User: The target is carbonic anhydrase: MEFASAINCMDGRTQEPVINWLKANYGVKYVDMITEAGPIKIISENSDSCIINSIRERLDISIKAHGSKLIAIVGHYDCAKNPESKNVQIKQIRECINIIKEWFEIEIIGLWVNENWQVEKI

The starting binder is a nanobody, numbered sequentially along its chain: EVQLVESGGGLVQPGGSLRLSCAASGFKLIFRSLSWVRQAPGKGLEWIGRIFAGGEEKYNPSLESLVTISRDNSKNTLYLQMNSLRAEDTATYYCARTRYSLDTSSFRILYWGQGTTVTVSS

Computed backbone of the complex, before any changes:
Amino acid sequence: MEFASAINCMDGRTQEPVINWLKANYGVKYVDMITEAGPIKIISENSDSCIINSIRERLDISIKAHGSKLIAIVGHYDCAKNPESKNVQIKQIRECINIIKEWFEIEIIGLWVNENWQVEKI
Amino acid sequence: EVQLVESGGGLVQPGGSLRLSCAASGFKLIFRSLSWVRQAPGKGLEWIGRIFAGGEEKYNPSLESLVTISRDNSKNTLYLQMNSLRAEDTATYYCARTRYSLDTSSFRILYWGQGTTVTVSS
């Protein structure tokens, strides 16, 4: 497995923790970072069709051109555009998984970046 | 309003071929998965296969050699090509809007079209 995709918040505090976790736990060489401001809220609520279309297109490139076999959907502590509790963000992540499973036949996992900026698998 | 309208059914001789169509409206096939299912007289539902929004196909292993799912995104239409038809393939064929459920780790049917009847008989 050479590539994975991560749907991740643009929040700079989360980028390296998620990249490093995926490299360590899935042995990927590269992580395609697909970022938005609070992406799990946008996808789970279907709140911006242009942004959602862009995410899907970038995932398509990651899967078909780079050969990604894994998508990580990431929520995190202290998200400015999604200021919900961990439990609410977990529900949002689960809905994102349901939605993206209709887009592609691929393994999808949920990740949480906690208050210590460490990654937990959901 | 979401609609699924199947067509192309009819009487066909054993060994023959038939292509069914499903015109979808109210959503785009590039964003949703769709399935073909069938129900023979007096029998339960049998899943034939699914096409993911990204274009990949997954088939019931017992039917994989007999059927091919395809789509035309510009017409928002799903197709089922059936070959080497047998009397046991007599059934009503439905196009179904499906949605992934993480709770069951499976796709479930949200709604169906009206169906199109295929009769394989001399």

Expert: All structures and outcomes here are computational predictions, not assay results.

User: Imagine a mutant with R to H at position 32 and G to S at position 54. How does its affinity compare with the starting binder's?

Expert: Its predicted affinity is far lower. In the starting binder, R32 in CDR1 only grazes target E102, while the backbone of G54 in CDR2 hydrogen-bonds to target K64 and the backbone of target W103. The mutant has no reliable bound structure, and the effects of the two substitutions cannot be separated.

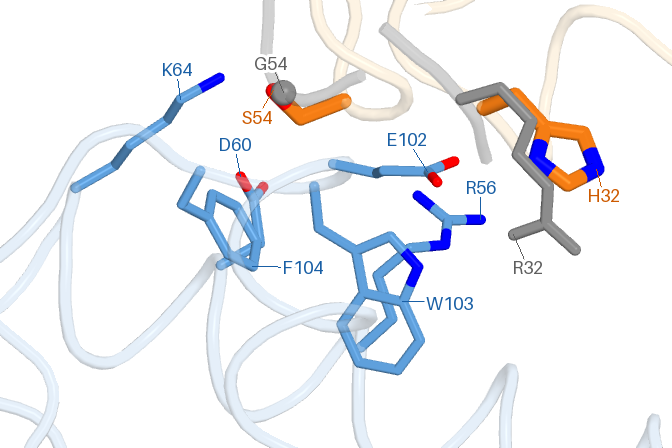
G to S at position 54 and R to H at position 32, with old side chains gray, new ones orange and target residues, including K64, E102 and W103, blue. Only one of the repeated predictions is pictured each time, with dashes for its possible hydrogen bonds; a bond that most other predictions lack is treated as absent in the text.

User: Is the binder improved by R to H at position 32 alone?

Expert: It appears not; predicted binding worsens greatly, and the binder can no longer be placed with confidence. Histidine is shorter than arginine and mostly uncharged, so reach or charge may matter, though R32's faint contact with target E102 hardly explains so large a loss.

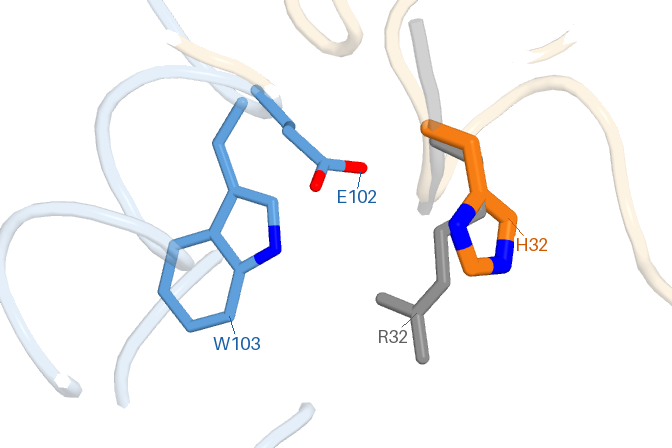
R to H at position 32, overlaid on the earlier design's pose beside target E102 and W103.

User: Do F to L at position 31, R to Y at position 32 and R to H at position 99 strengthen binding?

Expert: No, modelled binding gets much weaker. Beforehand, binder F31 rests against target N53 and R56, and R99 in CDR3 forms a salt bridge with target E95. The new contacts are uncertain. Histidine would probably give up that bridge, but any of the substitutions could be responsible.

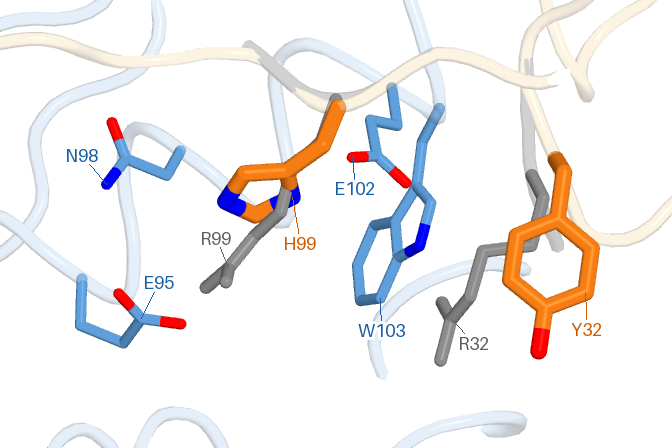
R to H at position 99 and R to Y at position 32, near target E95, N98, E102 and W103.

User: By your best estimate, do S to A at position 33, G to S at position 54 and F to Y at position 107 strengthen, weaken or preserve binding?

Expert: They strengthen it, by this prediction, and the mutant becomes the best design so far. In CDR1, A33 lies against target E102 as serine does, and adds a hydrogen bond to it from its backbone. Binder S54 loses the bond to target K64 but keeps the backbone pairing with target W103, bonds to that backbone through its hydroxyl, and touches target F104. In CDR3, Y107 stays against target K101, trading contact with target E102 for a hydrogen bond to K101's backbone.

Elsewhere, binder E56 gains a hydrogen bond to the backbone of target E105, while target E102 loses its salt bridge with binder R97 and its packing with binder R99. The added hydroxyls plausibly help by satisfying exposed target backbone, but no substitution can be credited alone.

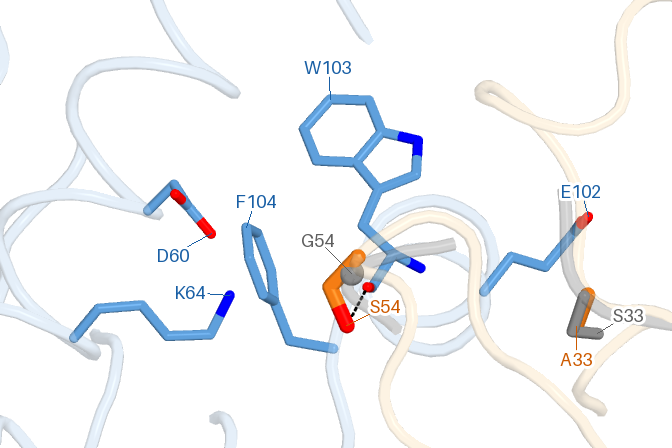
G to S at position 54 and S to A at position 33, near target K64, E102, W103 and F104.

User: With those carried forward, does F to V at position 52 make a weaker binder?

Expert: Yes, a far weaker one is predicted. The ring of F52 in CDR2 lies across target W103, F104 and E105, where a helix gives way to a loop. No dependable pose emerges with valine, which is probably too small to cover that surface.

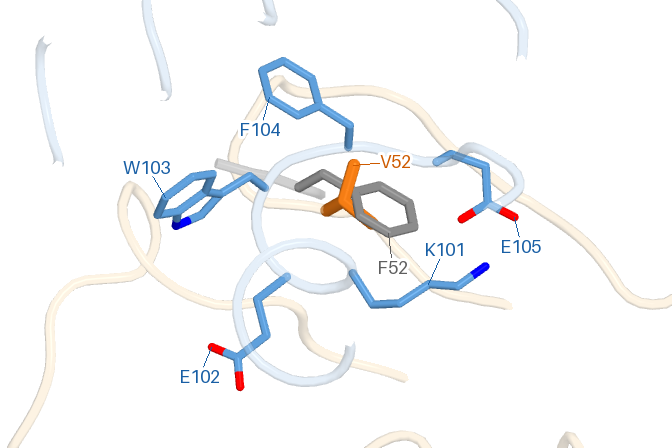
F to V at position 52, beside target K101 through E105.

User: Do F to A at position 52 and R to K at position 99 give the target a stronger partner than the best design so far?

Expert: No, a much weaker one is expected, with no clear binding arrangement. Alanine removes the F52 ring. Binder R99 forms salt bridges with target E95 and E102 in the best design so far, and lysine keeps the charge but may not span both. Either substitution could contribute.

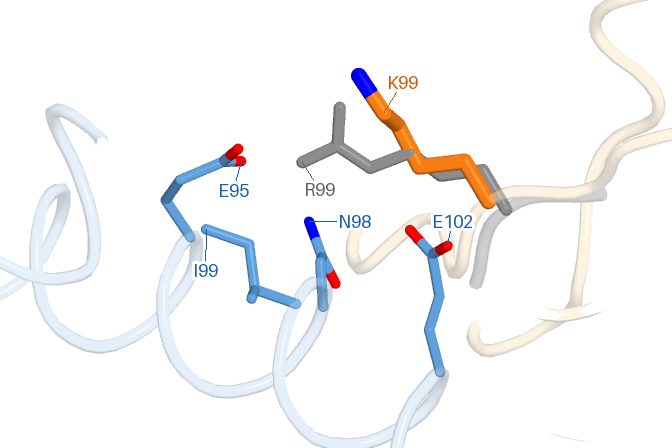
R to K at position 99, overlaid on the earlier pose near target E95, N98 and E102.

User: Imagine the best design so far with R to A at position 32 and Y to A at position 107. How does affinity compare?

Expert: Computed affinity is much lower, and the mutant's placement is unresolved. Alanine lacks the ring and hydroxyl with which Y107 holds target K101, which may account for some of the loss, but R32 is removed too.

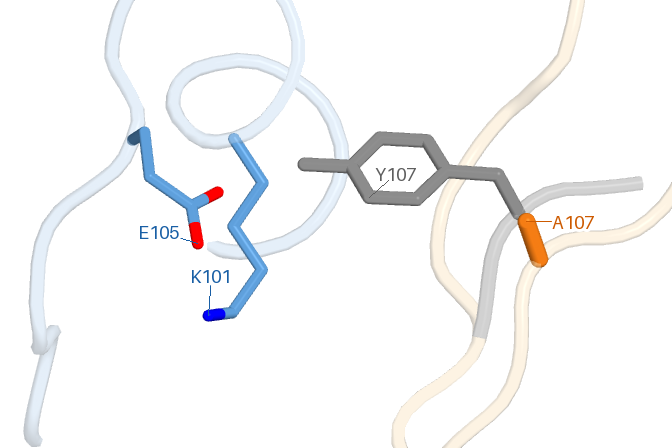
Y to A at position 107, with target K101 and E105.

User: Is the binder improved by S to W at position 54 and K to T at position 58?

Expert: It appears not; predicted binding worsens sharply. Binder S54 fits against target W103 and F104, and K58, also in CDR2, forms a salt bridge with target E105. Without a trustworthy mutant structure, I can only infer that tryptophan crowds a tight spot, that threonine costs a useful charge pair, or both.

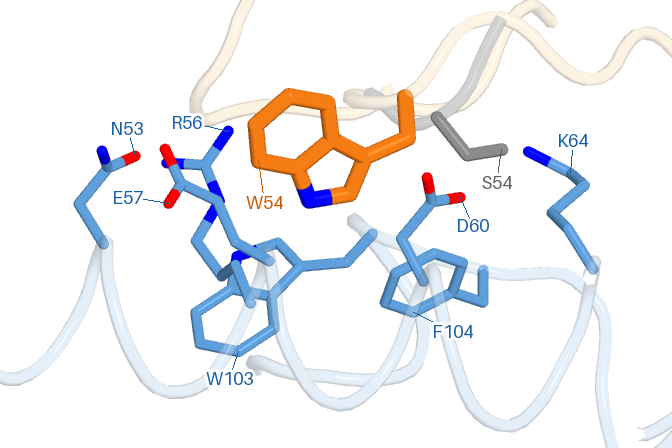
S to W at position 54, among target R56, D60, K64, W103 and F104.

User: Does F to R at position 52 strengthen binding?

Expert: No, modelled binding gets far weaker, with no convincing pose. Arginine is large and could in principle pair with target E105, yet it fails as valine does. This suggests that the patch around target W103 and F104 favors a broad, nonpolar ring.

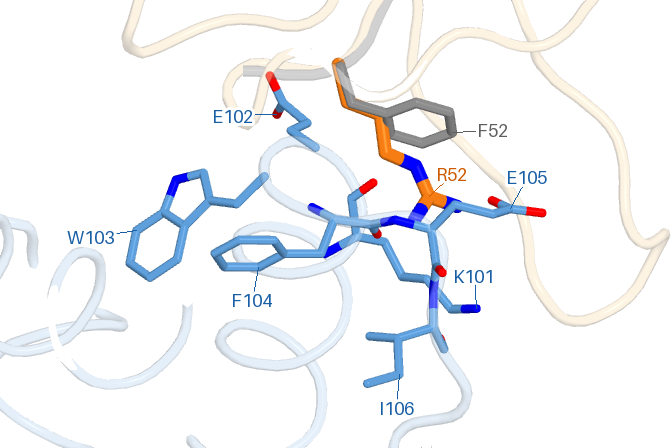
F to R at position 52, overlaid on the earlier pose beside target K101 through I106.

User: What is your estimate for R to D at position 32: does it strengthen, weaken or preserve binding?

Expert: It weakens it greatly, by this prediction. D32 only brushes target E102, as arginine does. The binder even gains contacts: F52 with target K101, and R99 and the Y100 backbone with target E102. These do not explain the loss. Repulsion from E102 is possible, but histidine also fares badly, so losing arginine's positive charge is the more consistent inference.

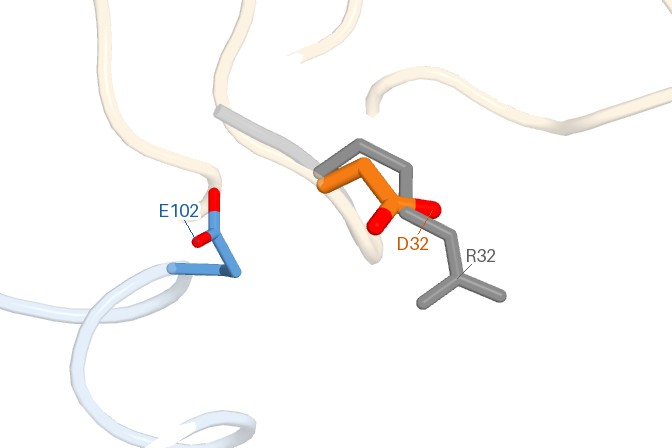
R to D at position 32, beside target E102.

User: Do R to N at position 32, R to N at position 99 and Y to K at position 107 make a weaker binder?

Expert: Yes, far weaker in the prediction, and its contacts cannot be assigned. Neutral asparagine removes R32's charge and cannot replace R99's salt bridges with target E95 and E102. Lysine may also put a positive charge beside target K101, where tyrosine's ring otherwise sits. Their separate costs are unknown.

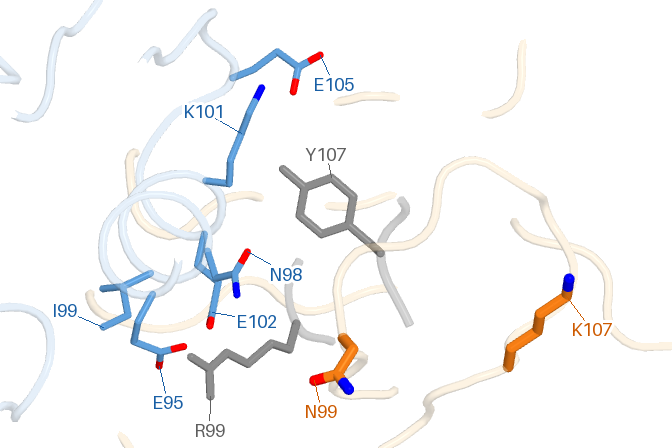
R to N at position 99 and Y to K at position 107, overlaid on the earlier pose near target E95, K101 and E102.

User: Do E to R at position 56 and Y to R at position 107 give the target a stronger partner?

Expert: No, a much weaker one is predicted. E56 in CDR2 hydrogen-bonds to the backbone of target E105, and binder Y107 to that of target K101. Long, charged arginines may not reproduce that geometry, though the mutant's structure is too uncertain to tell.

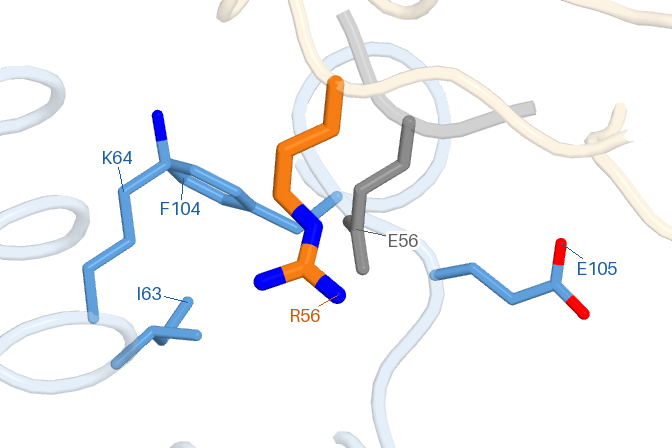
E to R at position 56, near target I63, K64, F104 and E105.

User: Imagine F to Q at position 31, R to Q at position 99 and Y to N at position 100. How does affinity compare with the best design so far?

Expert: Expected affinity is far lower, with no settled pose. Binder F31 leans on target R56, Y100 in CDR3 lies along target N98 and K101, and R99 pairs with the target's glutamates. Neutral amides presumably sacrifice both aromatic packing and charge pairing, in unknown proportions.

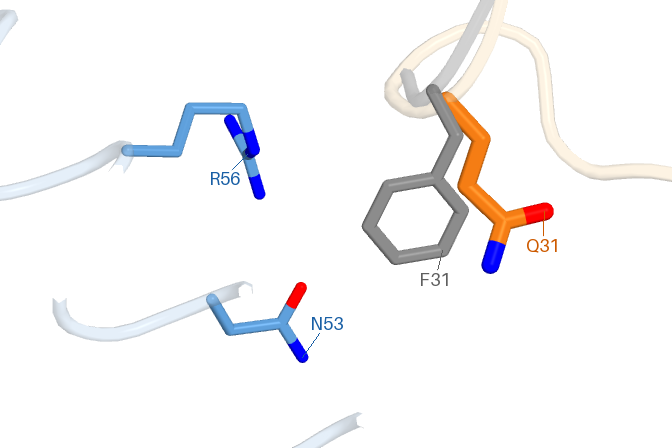
F to Q at position 31, overlaid on the earlier pose beside target N53 and R56.

User: Is the binder improved by A to G at position 53 and E to F at position 56?

Expert: It appears so; predicted binding improves, making this the best design so far. In CDR2, G53 gives up alanine's packing against target W103 but keeps the backbone hydrogen bond with target E102. Binder F56 lies against target E105 instead of bonding to its backbone. In CDR1, I30 now meets target R56, and F31 gains packing and a backbone hydrogen bond with target W103.

Removing the methyl group may let CDR1 settle closer, and removing an acid near target E105 may ease repulsion. Neither substitution is tested alone.

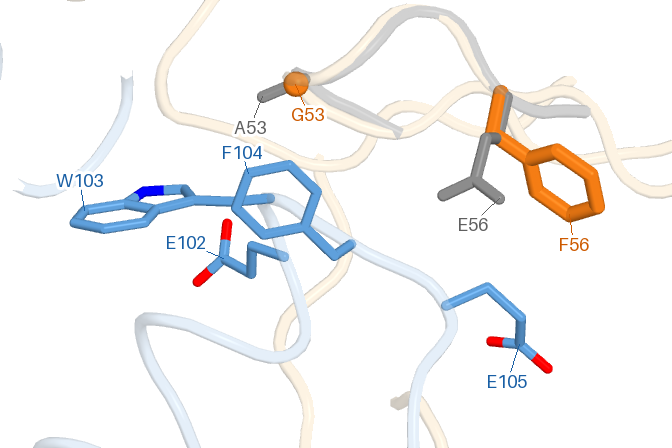
A to G at position 53 and E to F at position 56, beside target E102 through E105.

User: Keeping both, do R to Y at position 32, A to K at position 33 and K to Y at position 58 strengthen binding?

Expert: No, computed binding gets much weaker, and no credible complex emerges. Binder A33 sits close against target E102, so lysine may be too bulky despite its complementary charge. The mutant also loses R32 and the charge that pairs K58 with target E105, leaving several possible causes.

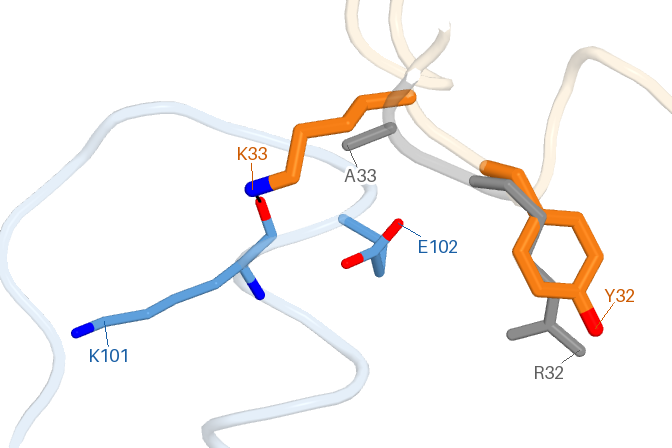
A to K at position 33 and R to Y at position 32, near target K101 and E102.

User: By your estimate, does T to A at position 98 strengthen, weaken or preserve binding?

Expert: It strengthens it, by this prediction, and the substitution is kept. This CDR3 residue scarcely reaches target E102 as either threonine or alanine, so the contacts do not explain the gain. A smaller side chain might help the loop adopt its bound shape.

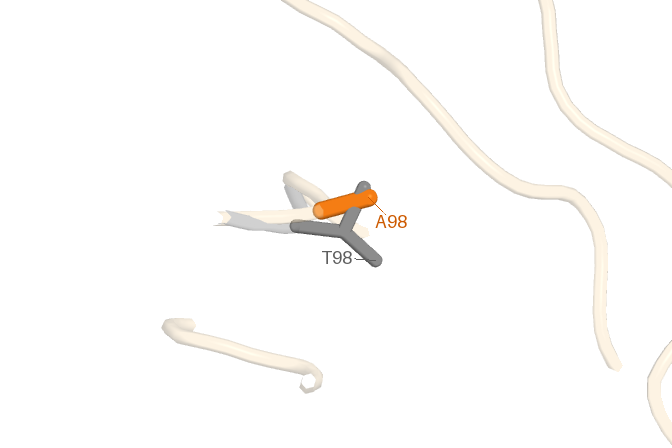
T to A at position 98, with no target residue close enough to draw.

User: Which design is best overall, and what does this target want from a binder?

Expert: That last mutant is best, with far better predicted binding than the start. It carries A33, G53, S54, F56, A98 and Y107.

Its sequence is: EVQLVESGGGLVQPGGSLRLSCAASGFKLIFRALSWVRQAPGKGLEWIGRIFGSGFEKYNPSLESLVTISRDNSKNTLYLQMNSLRAEDTATYYCARARYSLDTSSYRILYWGQGTTVTVSS

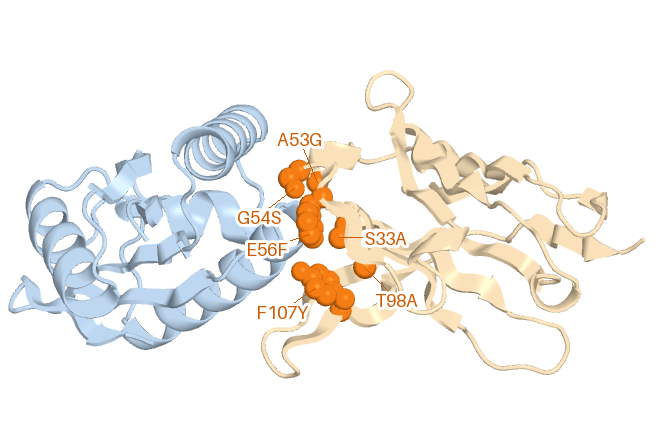
The whole final complex, with the target pale blue, the binder pale orange and side chains that differ from the start as orange spheres.

The confidently modelled interface centers on target R94 through E105. Near the end of that stretch, the predictions favor small binder residues, A33, G53 and S54, which hydrogen-bond to target E102 and W103. Around them, they favor aromatic rings: F52 and F56 at the target's F104–E105 loop, F31 against target N53, R56 and W103, and Y100 and Y107 along target K101. Only F52 among these is supported by single substitutions.

They also favor complementary charges, with binder K58, R97 and R99 facing target E105, E102 and E95, respectively. Binder D103 pairs with target R94, and binder L102 rests against target R94 and I97, although D103, L102 and R97 are never varied.

Finally, the predictions favor arginine at binder position 32 and alanine at 98, despite their minimal contact. They disfavor a small or charged residue at 52 and, less certainly because the substitutions come in groups, bulk at 33 or 54, replacing K58 or R99, and losing the rings at 31, 100 or 107.